# Fitting a minibinder to a helical surface of sigma-24

This site on RNA polymerase subunit sigma-24 from Flavobacteriales posed a problem of mixed chemistry. Its helices displayed aromatic and aliphatic side chains among lysines, glutamines and a glutamate, so a binder had to cover a greasy surface while accommodating polar groups that would otherwise be in water. All structures and binding outcomes here were computed, and none was checked by experiment.

Target sequence: MTDATVIEALKNRDQKTLKYIYEDNRLAFISFAKKYPIVEDDILDIYQDAIIALRENAINGKIDNLKSELKTYLFSIGKYMIYDKLKQQKRMHLVEDNSSFIENEDTFTFSINNDELTSEQKQLQVAFKTLGQKCKDVLTLFYYRGFDLEDIMNALNYTNKDVVKSQKSRCVKSLKRMIFKN

Starting minibinder, 74 residues: SDVIEDLIHVFFLNAQGRPEVAAAAVEKLIKKLKKNAKTKEEKENLQEAKRLAQNILPRLIDPESIKRLEKVLN

Predicted complex (target, then binder):
Amino acid sequence: MTDATVIEALKNRDQKTLKYIYEDNRLAFISFAKKYPIVEDDILDIYQDAIIALRENAINGKIDNLKSELKTYLFSIGKYMIYDKLKQQKRMHLVEDNSSFIENEDTFTFSINNDELTSEQKQLQVAFKTLGQKCKDVLTLFYYRGFDLEDIMNALNYTNKDVVKSQKSRCVKSLKRMIFKN
Amino acid sequence: SDVIEDLIHVFFLNAQGRPEVAAAAVEKLIKKLKKNAKTKEEKENLQEAKRLAQNILPRLIDPESIKRLEKVLN
Repeated sequence: MTDATVIEALKNRDQKTLKYIYEDNRLAFISFAKKYPIVEDDILDIYQDAIIALRENAINGKIDNLKSELKTYLFSIGKYMIYDKLKQQKRMHLVEDNSSFIENEDTFTFSINNDELTSEQKQLQVAFKTLGQKCKDVLTLFYYRGFDLEDIMNALNYTNKDVVKSQKSRCVKSLKRMIFKN
Repeated sequence: SDVIEDLIHVFFLNAQGRPEVAAAAVEKLIKKLKKNAKTKEEKENLQEAKRLAQNILPRLIDPESIKRLEKVLN
């Protein structure tokens, strides 16, 4: 089915097409979302909400002239829902990489709720208190949340990725001076 | 530049409780700096990378990771 045919079917509330889109994209979305510090059950909840939002946007005409691939649009909805969830939590979290979510989640919990922090974790805590808010936000999203430059641009409302890259570079230099001054 | 970002990346990996990954990253960084560091700043960055490696080393469990990191510190 073409994207245009899928959108038209969703506008007509075709459950068969909705189920097909859900199943066809589920594994890819879970894999994509695992780079964020979110448990798999929450990833599945966000995916379901993104599928519902896709259908509603088809019904209300918001994607009648969609210029991107439909999969790209679906993943953008899901990505914004991830950002909103993490932003509302307003927590400092260690960045997830390609390793197990549980391992990285325990690291975040340990950093936030444990007075037995390592010397490196204490250095980061002190340095972050000194950083300006723009640097705190950028470095937290990049190193603790696994956001790439495009993700950060969208989450923090930067004009483009080059502005984010420049800001990150300045923040990294400041952090280096605070950590390695001795 | 790339060295400063690499140093900070290694520092974050170690702080995140990922010493095996941090060790692999800092080994690569030390090898690059030993080959290419010419300025005073670049040589200072090499010393900082070695300090990171020395901090990481006692946290390693994998014998191969230990051997590789000890080798670049010599």

In the starting model, the binder's first helix laid Ile4, Ile8, Phe11 and Phe12 against the target, while its third helix reached the target's Glu120 and Phe180. Each step made one edit to the running best.

## Step 1: Phenylalanine 11 to leucine

Changing phenylalanine 11 to leucine made predicted binding far worse. From the first helix, the ring had rested against the target's Glu120, Gln123, Leu124 and Ile179. With leucine, the binder could not be placed reliably, perhaps because the smaller, branched side chain left that space underfilled. Phe11 stayed.

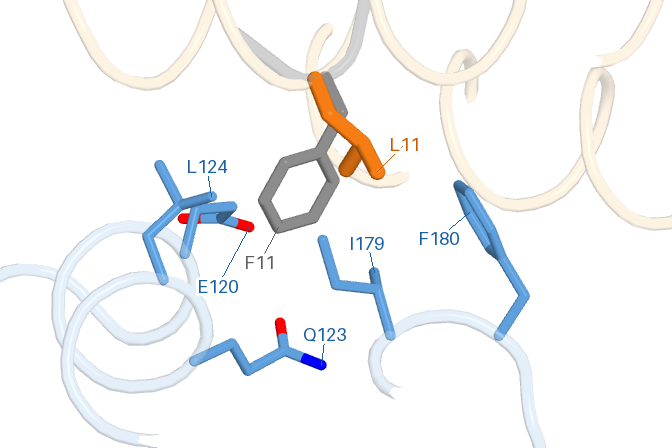
Phenylalanine 11 (gray) to leucine (orange), overlaid on the earlier pose, with target Glu120, Gln123, Leu124, Ile179 and Phe180 in blue. Only one of the repeated predictions is pictured each time, with dashes for its possible hydrogen bonds; the text counts only contacts that most of the models share.

## Step 2: Asparagine 14 to isoleucine

Edited from asparagine 14 to isoleucine, the binder was predicted to bind much more strongly. This first-helix asparagine had only grazed the target's Glu120, whereas isoleucine settled against it. The binder shifted, and its Asn55 lost a hydrogen bond to that glutamate. Isoleucine may have more than compensated by covering the glutamate's methylene groups and suiting a helix better. This became the running best.

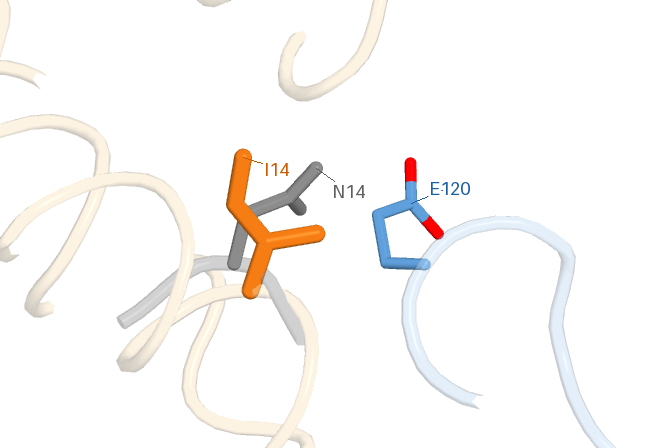
Asparagine 14 to isoleucine, beside target Glu120.

## Step 3: Phenylalanine 12 to tyrosine

When the binder carried phenylalanine 12 to tyrosine, its predicted affinity fell steeply. The first-helix ring had sat among the target's Leu124, Phe128, Tyr143, Tyr144 and Leu175, and the variant gave no trustworthy complex. Tyrosine adds only a hydroxyl, which suggests that this hydrophobic pocket lacked either room or a partner for it. The edit was dropped.

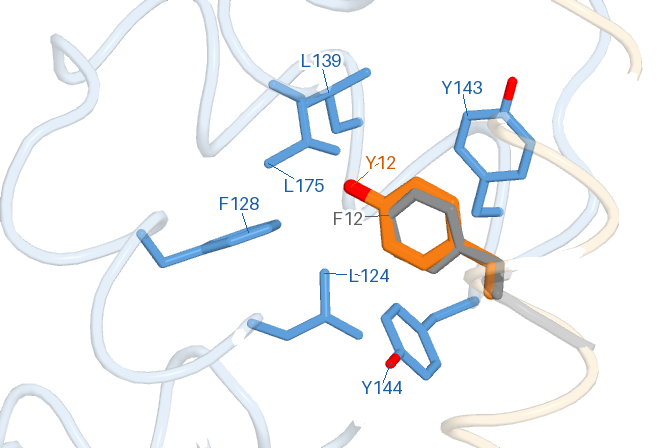
Phenylalanine 12 to tyrosine, overlaid on the earlier pose among target Leu124, Phe128, Tyr143, Tyr144 and Leu175.

## Step 4: Phenylalanine 11 to tyrosine

Where phenylalanine 11 was changed to tyrosine, modelled affinity dropped sharply. Tyrosine kept the contacts with the target's Glu120, Gln123, Leu124 and Ile179, reached Phe180 and hydrogen-bonded to Gln123, so the contacts did not explain the loss. Possibly, stripping water from the hydroxyl cost more than the new bond repaid. Phe11 was retained.

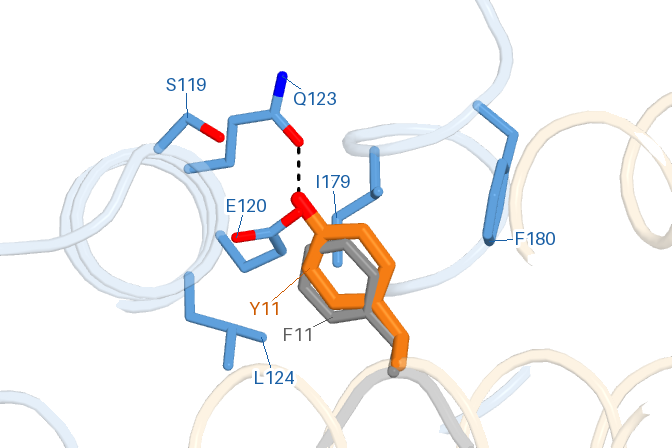
Phenylalanine 11 to tyrosine, with target Glu120, Gln123, Leu124, Ile179 and Phe180.

## Step 5: Arginine 59 to lysine

Swapped into the running best, arginine 59 to lysine left predicted binding about the same. Although the binder moved, either side chain formed a salt bridge from the third helix to the target's Glu120. The positive charge seemed to matter more than the group carrying it. The running best kept Arg59.

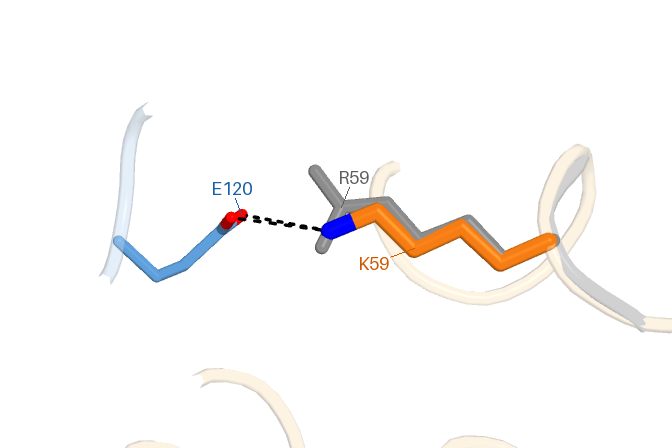
Arginine 59 to lysine near target Glu120, with the old binder overlaid on the new pose.

## Step 6: Glutamate 5 to lysine

Changing glutamate 5 to lysine made the binder far worse in predicted binding. The first-helix glutamate had paired with the target's Lys168 and leaned on Val172, and no dependable binding mode emerged afterwards. Reversing the charge probably replaced an attraction to that lysine with repulsion. The edit was discarded.

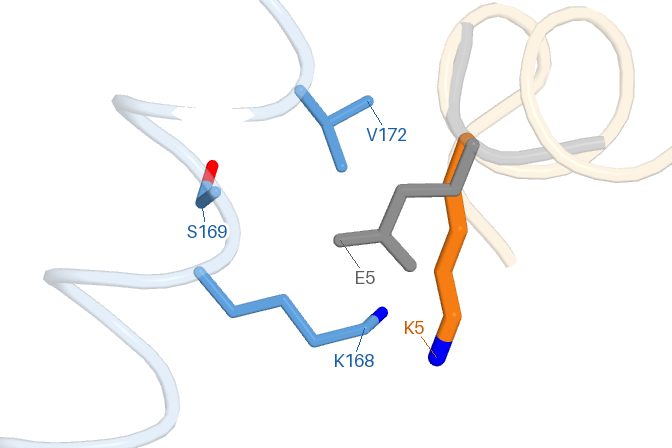
Glutamate 5 to lysine, overlaid on the earlier pose beside target Lys168, Ser169 and Val172.

## Step 7: Glutamine 16 to tryptophan

Edited from glutamine 16 to tryptophan, the binder was expected to bind much less strongly. Glutamine, late in the first helix, had hydrogen-bonded to the backbone of the target's Tyr143. Tryptophan gave up that bond and lay against target Phe110, Phe128, Leu139, Thr140, Tyr143 and Tyr144 in an altered pose. Its bulk may have pushed the helix out of a better fit, despite the broader contact. Gln16 stayed.

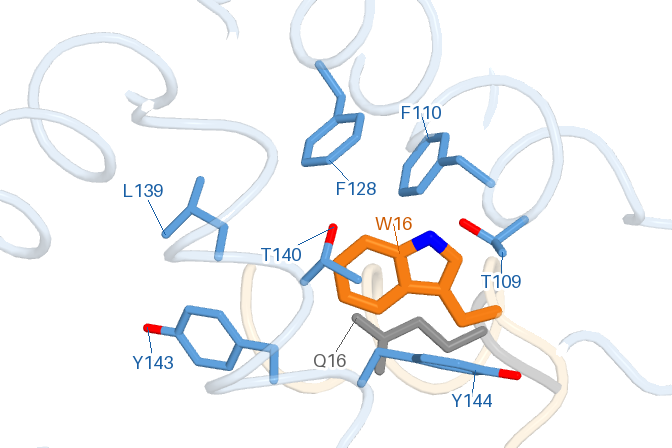
Glutamine 16 to tryptophan, overlaid in the new pose with target Phe110, Phe128, Leu139, Thr140, Tyr143 and Tyr144.

## Step 8: Leucine 7 to aspartate

With leucine 7 changed to aspartate, computed affinity fell a long way. Leucine had only brushed the target's Lys176 and Phe180, yet the variant had no convincing placement. Such light contacts hardly accounted for that. Aspartate may instead have destabilized the first helix or put a charge in nonpolar surroundings. Leu7 was kept.

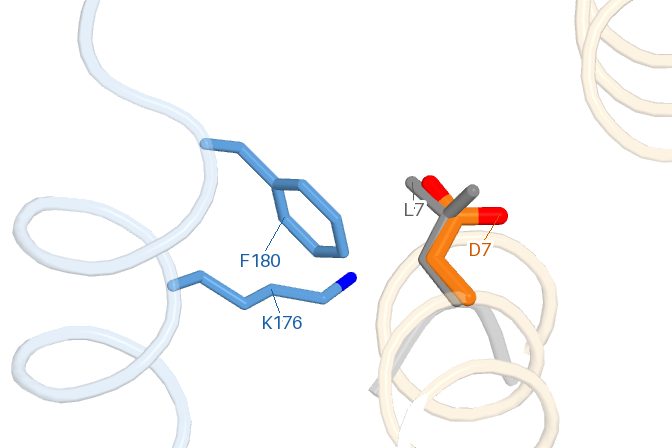
Leucine 7 to aspartate, near target Lys176 and Phe180.

## Step 9: Glutamate 5 to arginine

Where glutamate 5 was changed to arginine, predicted affinity plunged. The glutamate's salt bridge to the target's Lys168 was no longer possible, and the complex became uncertain. Arginine and lysine differ in shape but fared alike here, pointing to charge as the likely cause. Glu5 remained.

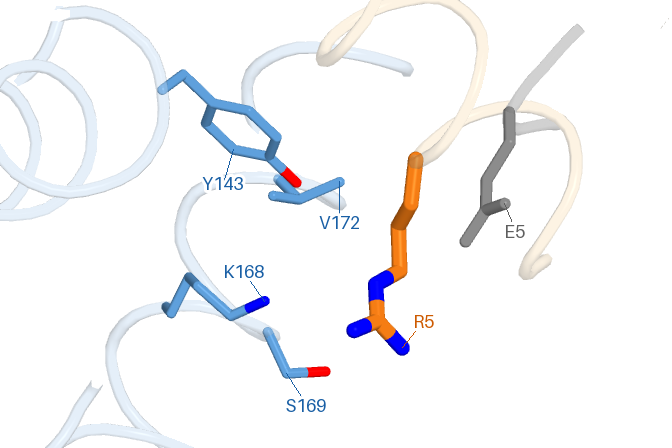
Glutamate 5 to arginine, with target Tyr143, Lys168, Ser169 and Val172.

## Step 10: Asparagine 55 to leucine

Introduced into the running best, asparagine 55 to leucine impaired predicted binding. This third-helix asparagine had been making only glancing contact with the target's Glu120. Leucine pressed against it, the binder shifted, and binder Phe11 reached target Phe180. The added packing did not explain the decline, though a polar neighbour may suit the carboxylate better from this side. The edit was dropped.

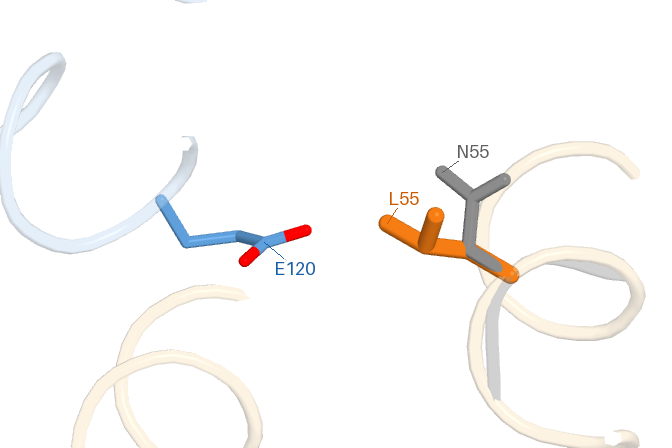
Asparagine 55 to leucine, overlaid in the new pose beside target Glu120.

## Step 11: Isoleucine 8 to leucine

Changing isoleucine 8 to leucine made modelled binding far worse. Both isomers contacted the target's Tyr143, Val172, Leu175 and Lys176. In the shifted pose, binder Leu7, Leu8 and Phe11 lay against target Phe180 and binder Asn55 regained its hydrogen bond to target Glu120, but binder Ile4 left target Lys173. The contacts gave no clear cause, though isoleucine's branching near the backbone may have seated the first helix better. Ile8 stayed.

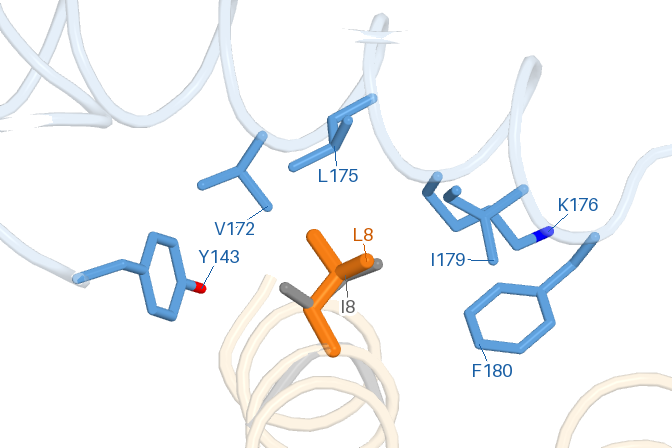
Isoleucine 8 to leucine, overlaid in the new pose with target Tyr143, Val172, Leu175, Lys176 and Phe180.

## Step 12: Arginine 59 to alanine

Edited from arginine 59 to alanine, the binder was predicted to bind less strongly. The salt bridge to the target's Glu120 disappeared, alanine made no lasting contact, and the pose changed. Together with the tolerated lysine, this suggested that a long, positive side chain was useful here. Arg59 was retained.

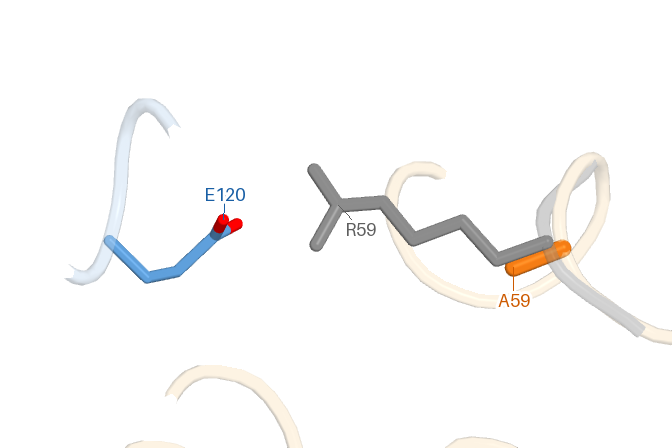
Arginine 59 to alanine, beside target Glu120.

## Step 13: Isoleucine 66 to arginine

When the binder carried isoleucine 66 to arginine, its predicted affinity rose. Neither side chain, on the fourth helix, made persistent contact with the target, so direct interactions did not explain the gain. The binder did shift, and the effect may have come through its fold or overall charge. Arg66 joined Ile14 in the running best.

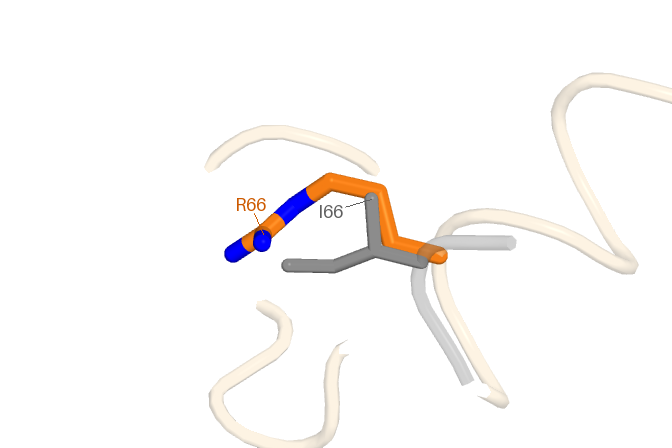
Isoleucine 66 to arginine, with no target residue close enough to draw.

## Step 14: Histidine 9 to aspartate

Where histidine 9 was changed to aspartate, computed affinity climbed. The first-helix histidine had simply rested on the target's Tyr143. Aspartate kept that contact, hydrogen-bonded to the tyrosine and formed a salt bridge with Lys67 in a target loop. Having both a donor and a positive charge within reach probably favored the carboxylate. Asp9 was carried forward.

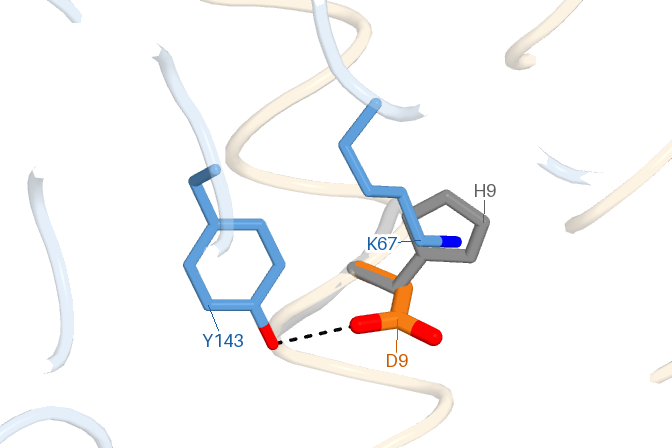
Histidine 9 to aspartate, overlaid in the new pose with target Lys67 and Tyr143.

## Step 15: Phenylalanine 12 to glutamine

Swapped into the running best, phenylalanine 12 to glutamine severely impaired predicted binding. The ring had nestled against the target's Leu124, Tyr143, Tyr144 and Leu175, and without it the binder found no reliable position. Like tyrosine, glutamine brought a polar group to a pocket that apparently preferred plain hydrocarbon. Phe12 stayed.

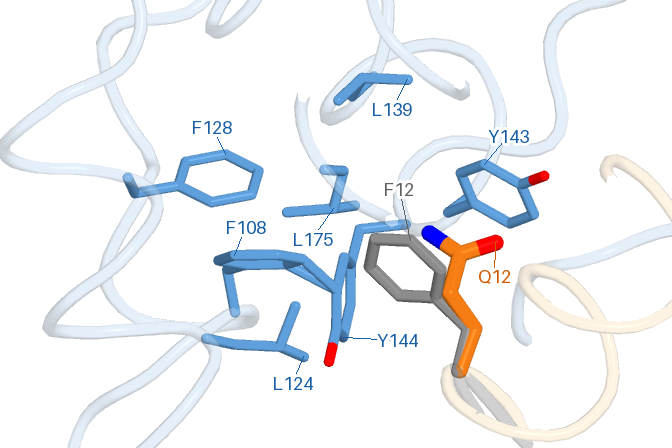
Phenylalanine 12 to glutamine, overlaid on the earlier pose among target Leu124, Phe128, Tyr143, Tyr144 and Leu175.

## Step 16: Arginine 18 to aspartate

Changing arginine 18 to aspartate made essentially no difference to predicted binding. From a binder loop, arginine had skimmed the target's Leu66 and Lys67. Aspartate instead paired with target Lys79 as the binder moved. A salt bridge from a loop may gain little once lost hydration and flexibility are paid for. The edit was not kept.

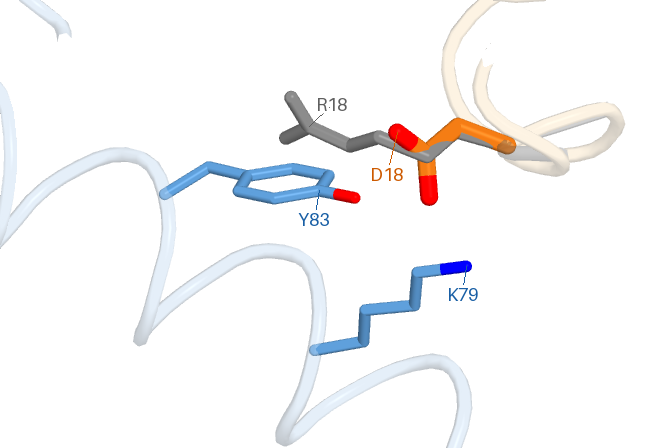
Arginine 18 to aspartate, overlaid in the new pose with target Lys79 and Tyr83.

## Step 17: Glutamate 48 to valine

Edited from glutamate 48 to valine, the binder was expected to bind far less strongly. This third-helix glutamate had formed a salt bridge with the target's Lys176, touched Phe180 and hydrogen-bonded to Asn182. Valine kept only the contact with that ring, which binder Phe11 now also reached. Losing the polar interactions probably outweighed the extra packing. Glu48 remained.

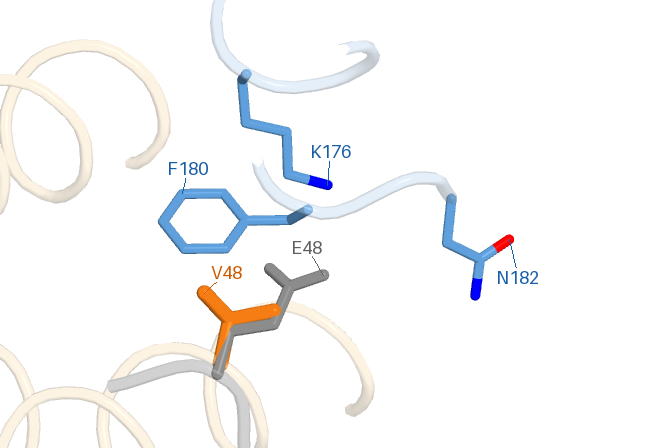
Glutamate 48 to valine, with target Lys176, Phe180 and Asn182.

## What this target wants from a binder

The best design overall came from step 14 and combined asparagine 14 to isoleucine, isoleucine 66 to arginine and histidine 9 to aspartate. It was predicted to bind far better than the start, with a confidently modelled interface.

Final sequence: SDVIEDLIDVFFLIAQGRPEVAAAAVEKLIKKLKKNAKTKEEKENLQEAKRLAQNILPRLIDPESRKRLEKVLN

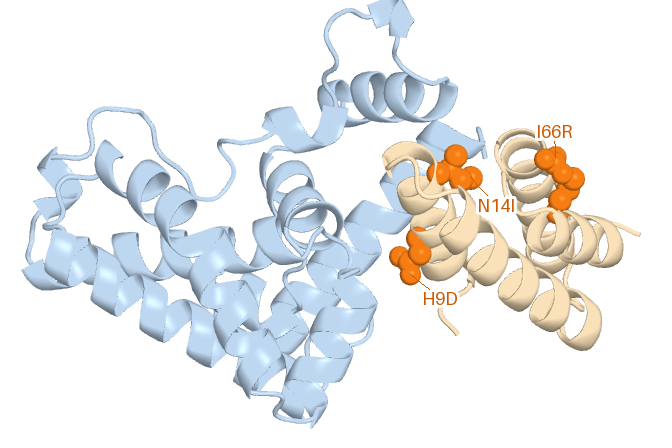
The final complex, with the target pale blue, the binder pale orange and the side chains that differ from the start as orange spheres.

The predictions favored a closely fitted hydrophobic face on the binder's first helix: Ile8 against target Val172 and Leu175, Phe11 against target Leu124 and Ile179, and Phe12 beside target Tyr143 and Tyr144. Nonpolar Leu7 and Ile14 were preferred on the binder's flanks.

Around that face, they favored matched polar partners. The binder's acidic Glu5, Asp9 and Glu48 met the target's Lys168, Lys67 and Lys176, respectively. Arginine or lysine at binder position 59 met target Glu120, and binder Gln16 bonded to the backbone of target Tyr143. Binder Arg66 helped for reasons the contacts did not reveal.

The predictions argued against polar groups at binder positions 11 and 12, leucine at 8, 11 or 55, aspartate at 7, positive charge at 5, tryptophan at 16, and removing the charges at 48 or 59. Several losing edits added contacts, often with target Phe180, so shape and charge pairing appeared to be better guides than simply touching more of the target.